User: The target is a putative toxin-antitoxin system toxin component of the PIN family: MKVVIDTNIFVSAIMNADGAPRQVIRLCLEERLVPLISNALFAEYEDVCGRDTLFDDRFISKEERTALLDAFLSSCLWIPIYYLWRPNLRDEGDNHLVELAVGGGASALITANKRDFAQAELLFPQLEIHTAGEFLIRRKL

The starting binder is a nanobody, numbered sequentially along its chain: QVQLVETGGGLVQPGGSLRLSCTASGFRGPPKFATWYRQAPGKQRELVAVIAAVNDRTNYTDSVRGRFTISRDNTKNMVYLQMNSLKPEDTAVYYCNVQWSTSWGQGTQVTVSS

The two are predicted to dock like this:
């Protein structure tokens, strides 16, 4: 099953060992989900994971999150984006996620902030947009 | 079910060596990510070493860098920790984890004492 995973899910997975975001990332590492990646999303993952101030080294080391990011990216399917449309989302920084999901044929976009994608739901009603918890419940995962 | 079994601990003198093994079962494919942690009495579990299967990139906490080596078997079900130049502060229960498994093994005790 192809999915697009917002960076806020990856950050939450690192910071909460018992949460639904971590279970989603675990399923990717186990090859039960196929996370899609584009140039834009790759750059965002590297930027966010390199921000030491987002993480507390007492809970997770820089060494551990760096190795995890490498492992996660090795599980991703690379999608070249040929179509440059904009779904006119409230946060323009999120347009690339919808482009990736539609262009790559993802079944779901997994994000902590569904309201940023309300217009994309109208334009692409076949694209499921869920929080990590909702996704796991709906897919019986 | 994922099961993790740690072996290879024991009592050793300072400056000695031990090799820990982690047997991981219940995975469908090769592990992409593995870690060793340790927990001394009264302390929180801390990272020791991590390996990412892509390019075999390894990393270590500062206190063990240059003394410990994490590795994995090409059979893809074994993770190792070679511990050299052991010090009393390395005394702890050592645990492995693979791909953020929710299952934990019993751990293996390492005691470094003169």
């Amino acid at each position: 099953m192809k999915v697009v995973i917002d960076t806020n899910i990856f950050v939450s997975a690192i910071m909460n060992a018992d949460g639904a975001p971590r279970q989603v990332i675990r399923l990717c590492l186990e090859e039960r989900l196929v996370p899609l990646i584009s140039n834009a999303l790759f750059a965002e993952y590297e930027d966010v994971c390199g921000r030491d101030t987002l993480f507390d080294d007492r809970f997770i080391s820089k060494e551990e999150r760096t190795a995890l990011l490498d492992a996660f990216l090795s599980s991703c399917l690379w999608i070249p984006i040929y179509y440059l449309w904009r779904p006119n989302l409230r946060d323009e920084g999120d347009n690339h996620l919808v482009e990736l999901a539609v262009g790559g044929g993802a079944s779901a976009l997994i994000t902590a902030n569904k309201r940023d994608f309300a217009q994309a739901e109208l334009l692409f009603p076949q694209l499921e947009i869920h929080t990590a918890g909702e996704f796991l419940i709906r897919r019986k995962l | 079910q994922v099961q993790l079994v740690e072996t290879g601990g024991g009592l050793v003198q300072p400056g000695g060596s031990l090799r820990l093994s982690c047997t991981a079962s219940g995975f469908r494919g090769p592990p992409k990510f593995a870690t060793w942690y340790r927990q001394a009495p009264g302390k929180q579990r801390e990272l020791v070493a991590v390996i990412a299967a892509v390019n075999d990139r390894t990393n270590y906490t500062d206190s063990v860098r240059g003394r410990f080596t994490i590795s994995r078997d090409n059979t893809k079900n074994m993770v190792y920790l070679q511990m050299n130049s052991l010090k009393p502060e390395d005394t702890a229960v050592y645990y492995c984890n693979v791909q953020w498994s929710t299952s934990w093994g019993q751990g293996t005790q390492v005691t470094v004492s003169s």

Reply: Every structure and effect on binding described here comes from computation, not experiment.

User: How would you categorise the binder substitution p.Thr35Ile: affinity-enhancing, affinity-reducing or affinity-neutral?

Reply: Affinity-neutral, by prediction. Thr35 in CDR1 only grazes the target's Glu64. Isoleucine rests against that residue, but the binder's Phe33 loses its contact with target Ala67, so the changes may offset each other. The starting design remains the baseline, the best design so far on which each mutant is built.

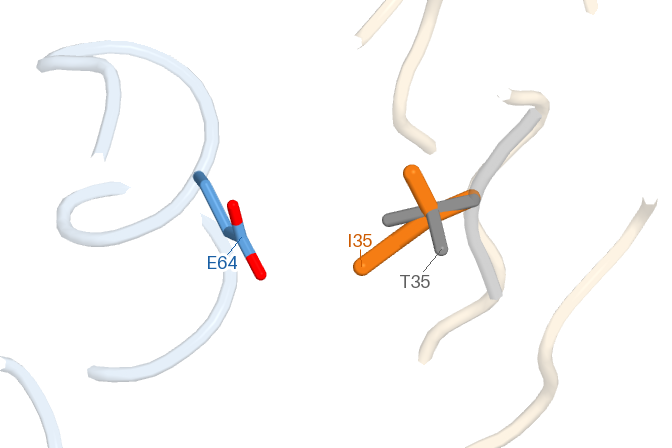
Close-up of p.Thr35Ile beside target Glu64, with the old side chain gray, the new one orange and target residues blue. Only one of the repeated predictions is pictured each time, with dashes for its possible hydrogen bonds; the text counts only contacts that most of the models share.

User: Is the p.Ser101Thr mutant a weaker or stronger partner for the target?

Reply: Apparently neither, as modelled. Serine and threonine at this CDR3 position both just brush the target's Arg26, so the extra methyl group seems to find little to do. The baseline keeps serine.

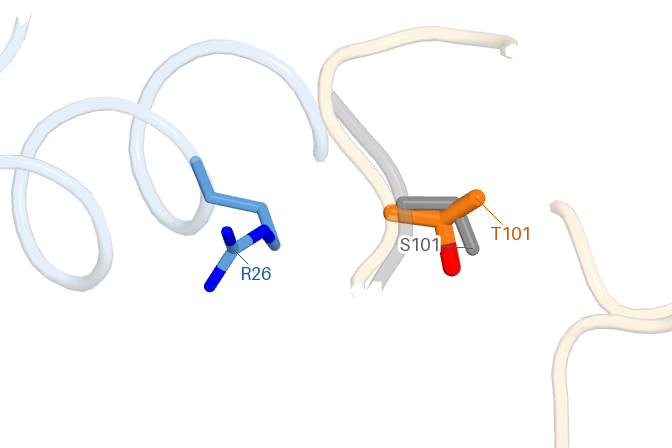
The p.Ser101Thr substitution beside target Arg26.

User: Does p.Gln99Asn sacrifice binding strength?

Reply: No, predicted strength improves. This CDR3 residue lies against the target's Leu29 before and after, so the contacts do not explain the gain. Asparagine keeps the amide on a side chain one carbon shorter, which may fit more comfortably. Asn99 joins the baseline.

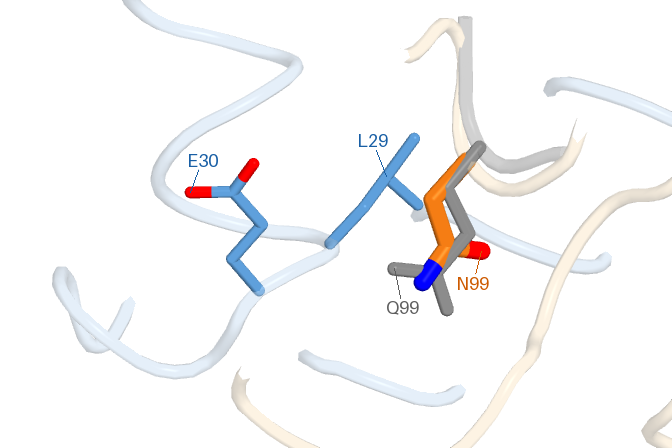
The p.Gln99Asn substitution with target Leu29 and Glu30.

User: Would p.Lys32Tyr tighten or loosen the grip on the target?

Reply: Loosen it, the prediction says. Lys32 in CDR1 forms a salt bridge with the target's Glu31 and a hydrogen bond to its Ser75. Tyrosine lies against target Leu29 and Glu31 and hydrogen-bonds to the latter, but gives up the salt bridge and the Ser75 bond. The binder's Val54 also loses contact with target Asp70. A neutral ring seems a poor exchange for a positive charge here, and Lys32 stays.

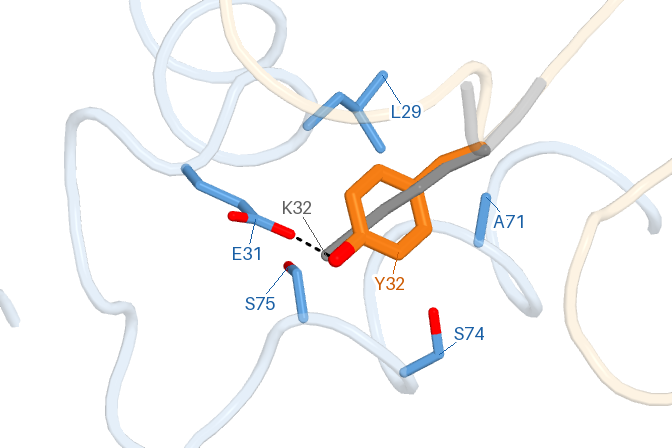
The p.Lys32Tyr substitution with target Leu29, Glu31 and Ser75.

User: Is p.Arg57Ala affinity-enhancing, affinity-reducing or affinity-neutral?

Reply: It is computed to be affinity-neutral. Arg57 in CDR2 makes a salt bridge with the target's Asp70, which alanine hardly reaches. That bridge apparently adds little, perhaps because pairing the charges only just repays the cost of taking them out of water. The baseline keeps arginine.

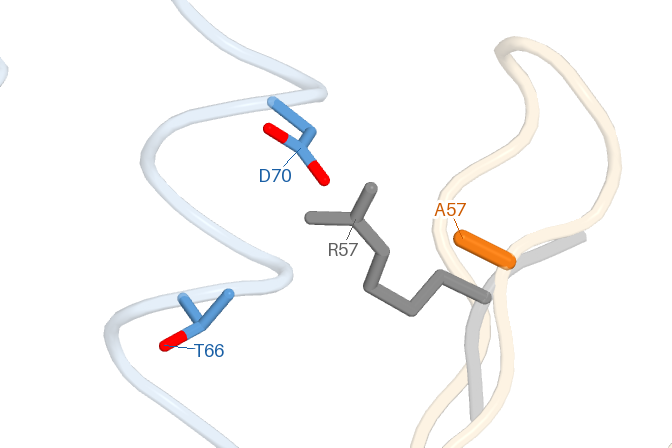
The p.Arg57Ala substitution with target Thr66 and Asp70.

User: Does p.Lys32Val make a weaker or stronger partner?

Reply: Far weaker, it appears from the prediction. Valine is short, branched and nonpolar, and cannot reproduce lysine's bonds to the target's Glu31 and Ser75. That is a plausible cause, though the mutant cannot be placed reliably on the target, so its contacts are unknown. It is not carried forward.

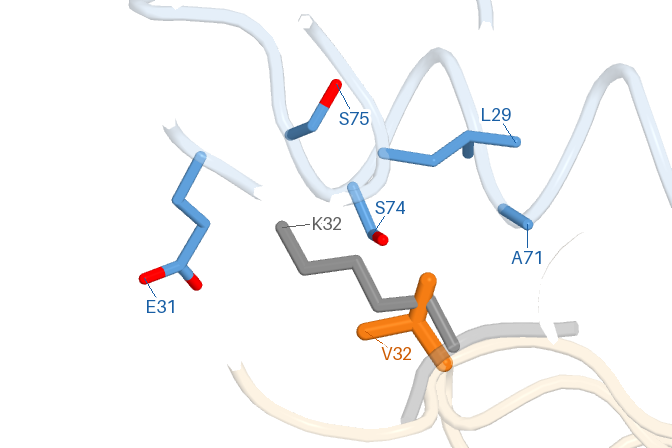
The p.Lys32Val substitution with target Leu29, Glu31 and Ser75.

User: Does p.Arg28Gln + p.Asn55Asp + p.Asn59Leu sacrifice binding strength?

Reply: Yes, a great deal of predicted strength is sacrificed. In the baseline, Arg28 of CDR1 sits against the target's similarly charged Arg32. In CDR2, Asn55 skims target Asp70 and Asn59 rests on target Glu63. The mutant has no dependable bound structure. Asp55 might repel the target's aspartate, and Leu59 might suit its acidic surroundings poorly, but no single substitution can be blamed. All three are dropped.

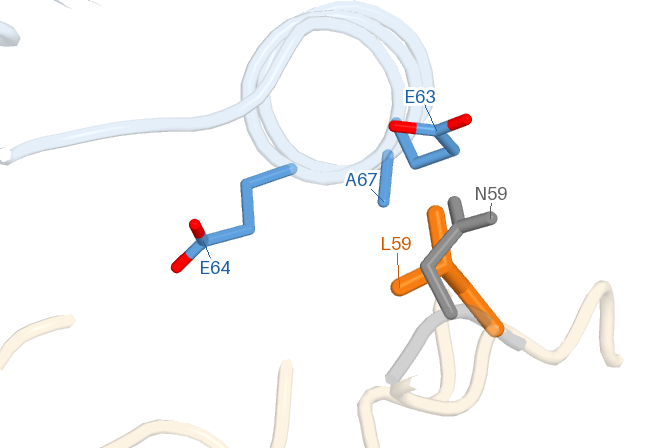
The p.Asn59Leu substitution with target Glu63, Glu64 and Ala67.

User: Would p.Gly29Ala + p.Lys32Arg + p.Phe33Arg tighten or loosen the grip?

Reply: Loosen it greatly, as modelled. All three lie in CDR1, where Gly29 lightly touches the target's Glu30 and Glu31, Lys32 pairs with that same Glu31, and Phe33 covers target Ala67, Leu68 and Ala71. No trustworthy complex emerges for the mutant. Putting a charge on that nonpolar patch could be costly, as could losing glycine's flexibility, but the effects cannot be separated. The baseline stands.

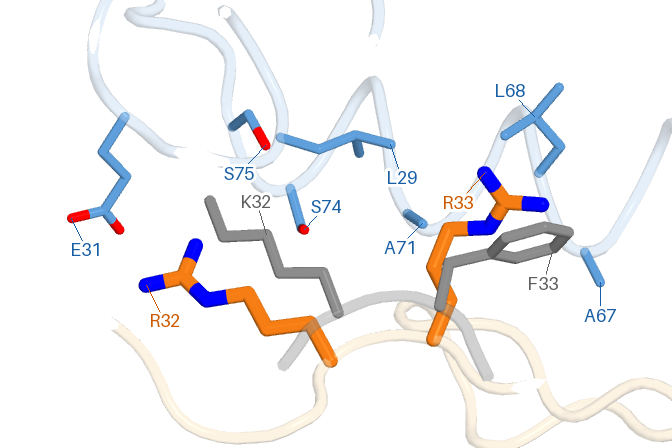
The p.Lys32Arg + p.Phe33Arg substitutions laid onto the earlier design's pose, with target Glu31, Ala67, Leu68 and Ala71.

User: How would you categorise the effect of p.Thr102Asp on affinity?

Reply: Neutral, by prediction. Thr102 in CDR3 scarcely meets the target's Arg26, whereas aspartate settles against it. Although the charges are opposite, no salt bridge appears, which may be why the closer contact brings no clear benefit. Thr102 is retained.

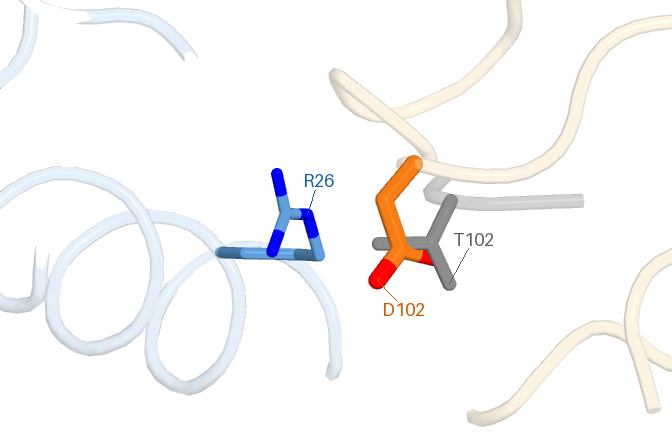
The p.Thr102Asp substitution beside target Arg26.

User: Is the p.Lys32Arg + p.Ala52Val + p.Ala53Val mutant a weaker or stronger partner?

Reply: Apparently neither, according to the prediction. Arg32 keeps the salt bridge to target Glu31, lies against target Leu29 and Ser75, and trades the Ser75 hydrogen bond for bonds to the target's Ser74 and Leu29 backbone. In CDR2, Val52 adds target Asp70 to the existing Ala67 contact, while position 53 has no lasting contact either way. Meanwhile, the binder's Phe33 parts from target Ala67, and its Val54 from target Asp70. Gains and losses may cancel, and the baseline is unchanged.

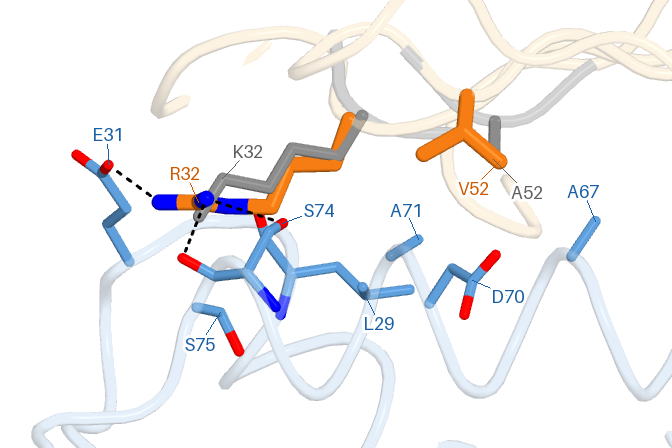
The p.Lys32Arg + p.Ala52Val substitutions with target Leu29, Glu31, Ala67, Asp70 and Ser74.

User: Does p.Trp100Ser sacrifice binding strength?

Reply: Yes, predicted strength falls sharply. Trp100 in CDR3 nestles among the target's Ala13, Ile14, Arg22, Ile25 and Leu68, with a backbone hydrogen bond to its Arg26. Small, polar serine would presumably leave this largely hydrophobic pocket empty, and the mutant finds no convincing way to sit on the target. Trp100 stays.

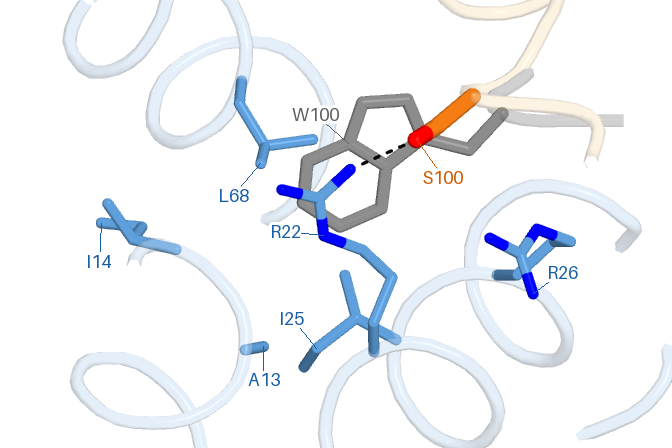
The p.Trp100Ser substitution with target Ala13, Ile14, Arg22, Ile25, Arg26 and Leu68.

User: Would p.Ala52Ile + p.Arg57Asn + p.Asn99Trp tighten or loosen the grip?

Reply: It is expected to loosen it severely. In the baseline, Ala52 rests on target Ala67, Arg57 pairs with target Asp70, and Asn99 meets target Leu29. The mutant's placement is too uncertain to give new contacts. Since alanine is tolerated at 57, crowding from the larger residues at 52 or 99 seems a likelier cause than the lost salt bridge, though neither is tested alone. None is kept.

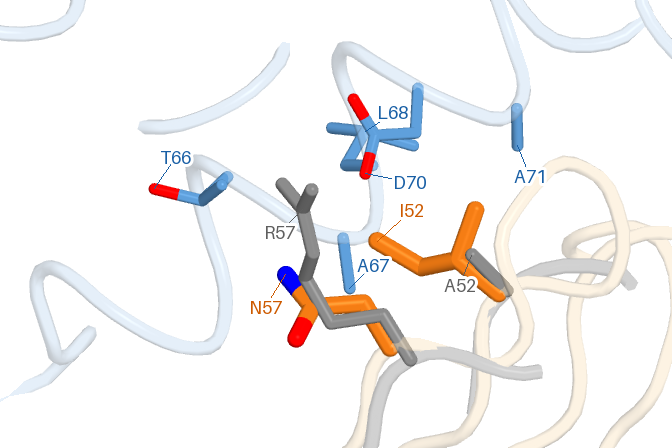
The p.Ala52Ile + p.Arg57Asn substitutions laid onto the earlier design's pose, with target Ala67, Asp70 and Ala71.

User: Is p.Pro30Arg + p.Lys32Glu + p.Asn59Ser affinity-enhancing, affinity-reducing or affinity-neutral?

Reply: Affinity-reducing, as computed. Pro30 in CDR1 lies against target Glu31, while its replacement only brushes target Leu29. Ser59 preserves the contact with target Glu63. Glu32 touches the target's Leu29 and hydrogen-bonds to its Ser74, but puts a negative charge near its Glu31, where the salt bridge was. That reversal is a reasonable suspect, although the other substitutions may contribute. The baseline holds.

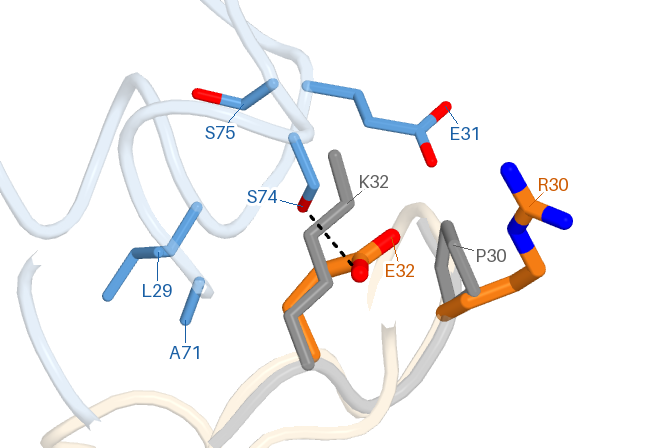
The p.Pro30Arg + p.Lys32Glu substitutions with target Leu29, Glu31, Ser74 and Ser75.

User: Is the p.Asn59Arg mutant a weaker or stronger partner?

Reply: Neither, it appears from the model. Arginine keeps asparagine's contact with the target's Glu63, reaches its Thr66 and forms a salt bridge with its Asp70. As at binder position 57, pairing with this aspartate seems to be worth little. Asn59 remains.

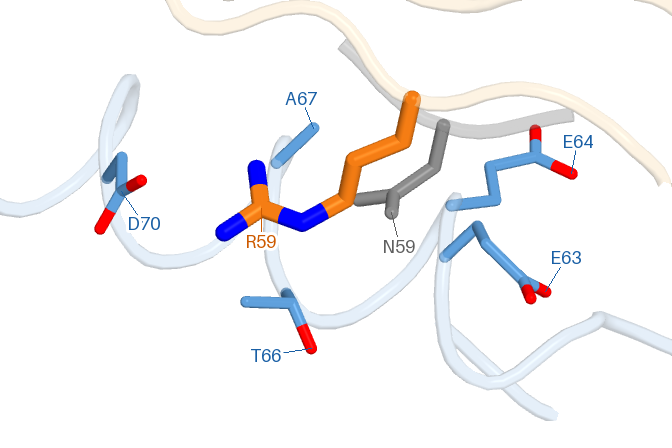
The p.Asn59Arg substitution with target Glu63, Thr66 and Asp70.

User: Does p.Val50Asn sacrifice binding strength?

Reply: No, computed strength improves. Val50 in CDR2 sits against the target's Ala67, whereas asparagine only skims that residue and target Glu64. New contacts appear elsewhere: binder Arg57 with target Ala67, binder Asn59 with target Glu64, and binder Thr102 with target Arg26. The polar side chain may suit its acidic neighbour and let the whole nanobody settle better. Asn50 enters the baseline alongside Asn99.

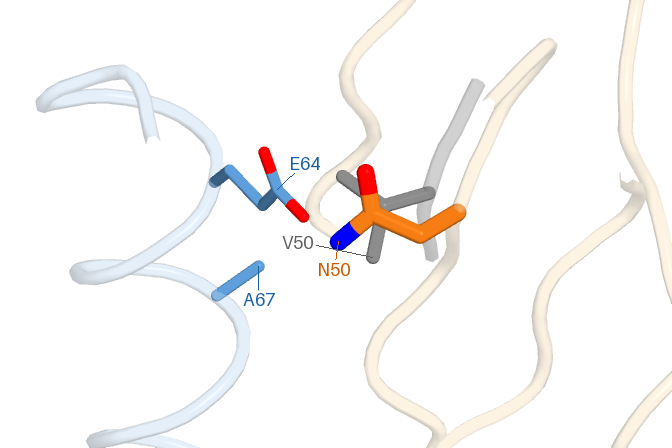
The p.Val50Asn substitution with target Glu64 and Ala67.

User: Would p.Arg28Tyr + p.Pro30Arg + p.Phe33Tyr tighten or loosen the grip?

Reply: Tighten it, by prediction. In the baseline, Arg28 hydrogen-bonds to the backbone of target Glu31 and lies against target Arg32. Tyr28 instead rests on that glutamate, possibly easing repulsion between the arginines. Position 30 only grazes target Leu29 and Glu31 either way. Tyr33 keeps an aromatic ring on the target's Leu68 and Ala71 but leaves its Ala67, and binder Ala52 gains contact with target Ala71. The credit belongs to the three CDR1 substitutions together, and all join the baseline.

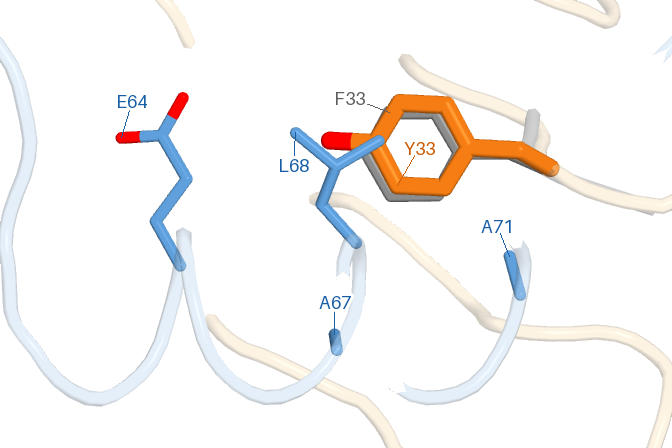
The p.Phe33Tyr substitution with target Glu64, Ala67, Leu68 and Ala71.

User: Which design is best overall?

Reply: The one carrying p.Arg28Tyr + p.Pro30Arg + p.Phe33Tyr + p.Val50Asn + p.Gln99Asn: QVQLVETGGGLVQPGGSLRLSCTASGFYGRPKYATWYRQAPGKQRELVANIAAVNDRTNYTDSVRGRFTISRDNTKNMVYLQMNSLKPEDTAVYYCNVNWSTSWGQGTQVTVSS

It is predicted to bind far better than the starting design, and its interface is modelled with confidence. In this complex, both new asparagines hydrogen-bond to the target's backbone, Asn50 at Glu64 and Asn99 at Leu29.

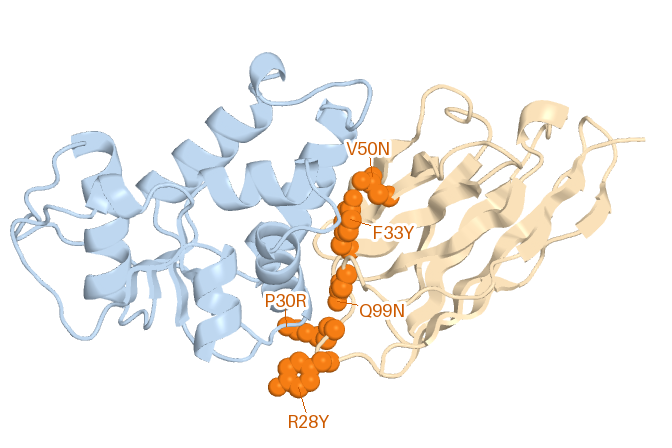
The whole final complex, with the target pale blue, the binder pale orange and the side chains that differ from the start as orange spheres.

User: What does this target want from a binder?

Reply: The predictions favor an interface carried by binder positions 100 and 32. Position 100 suits a large aromatic side chain, tryptophan, in the pocket around the target's Ile14, Ile25 and Leu68. Position 32 suits a long, positive side chain facing target Glu31: lysine, or arginine, which is tolerated in one combination. Reach may matter as well as charge, since valine fares worse there than tyrosine or the mutant containing glutamate.

They also favor compact amides at binder positions 50 and 99. An aromatic ring at 33 over target Leu68 and Ala71, with tyrosine at 28 and arginine at 30, has support only from combined substitutions. Salt bridges to target Asp70 and the substitutions tried at binder positions 35, 101 and 102 make little predicted difference.

The predictions argue against a small polar residue at 100 and against removing or reversing the charge at 32. More tentatively, because each is seen only in combination, they discourage arginine at 33, aspartate at 55, leucine at 59, and much added bulk at 52 and 99.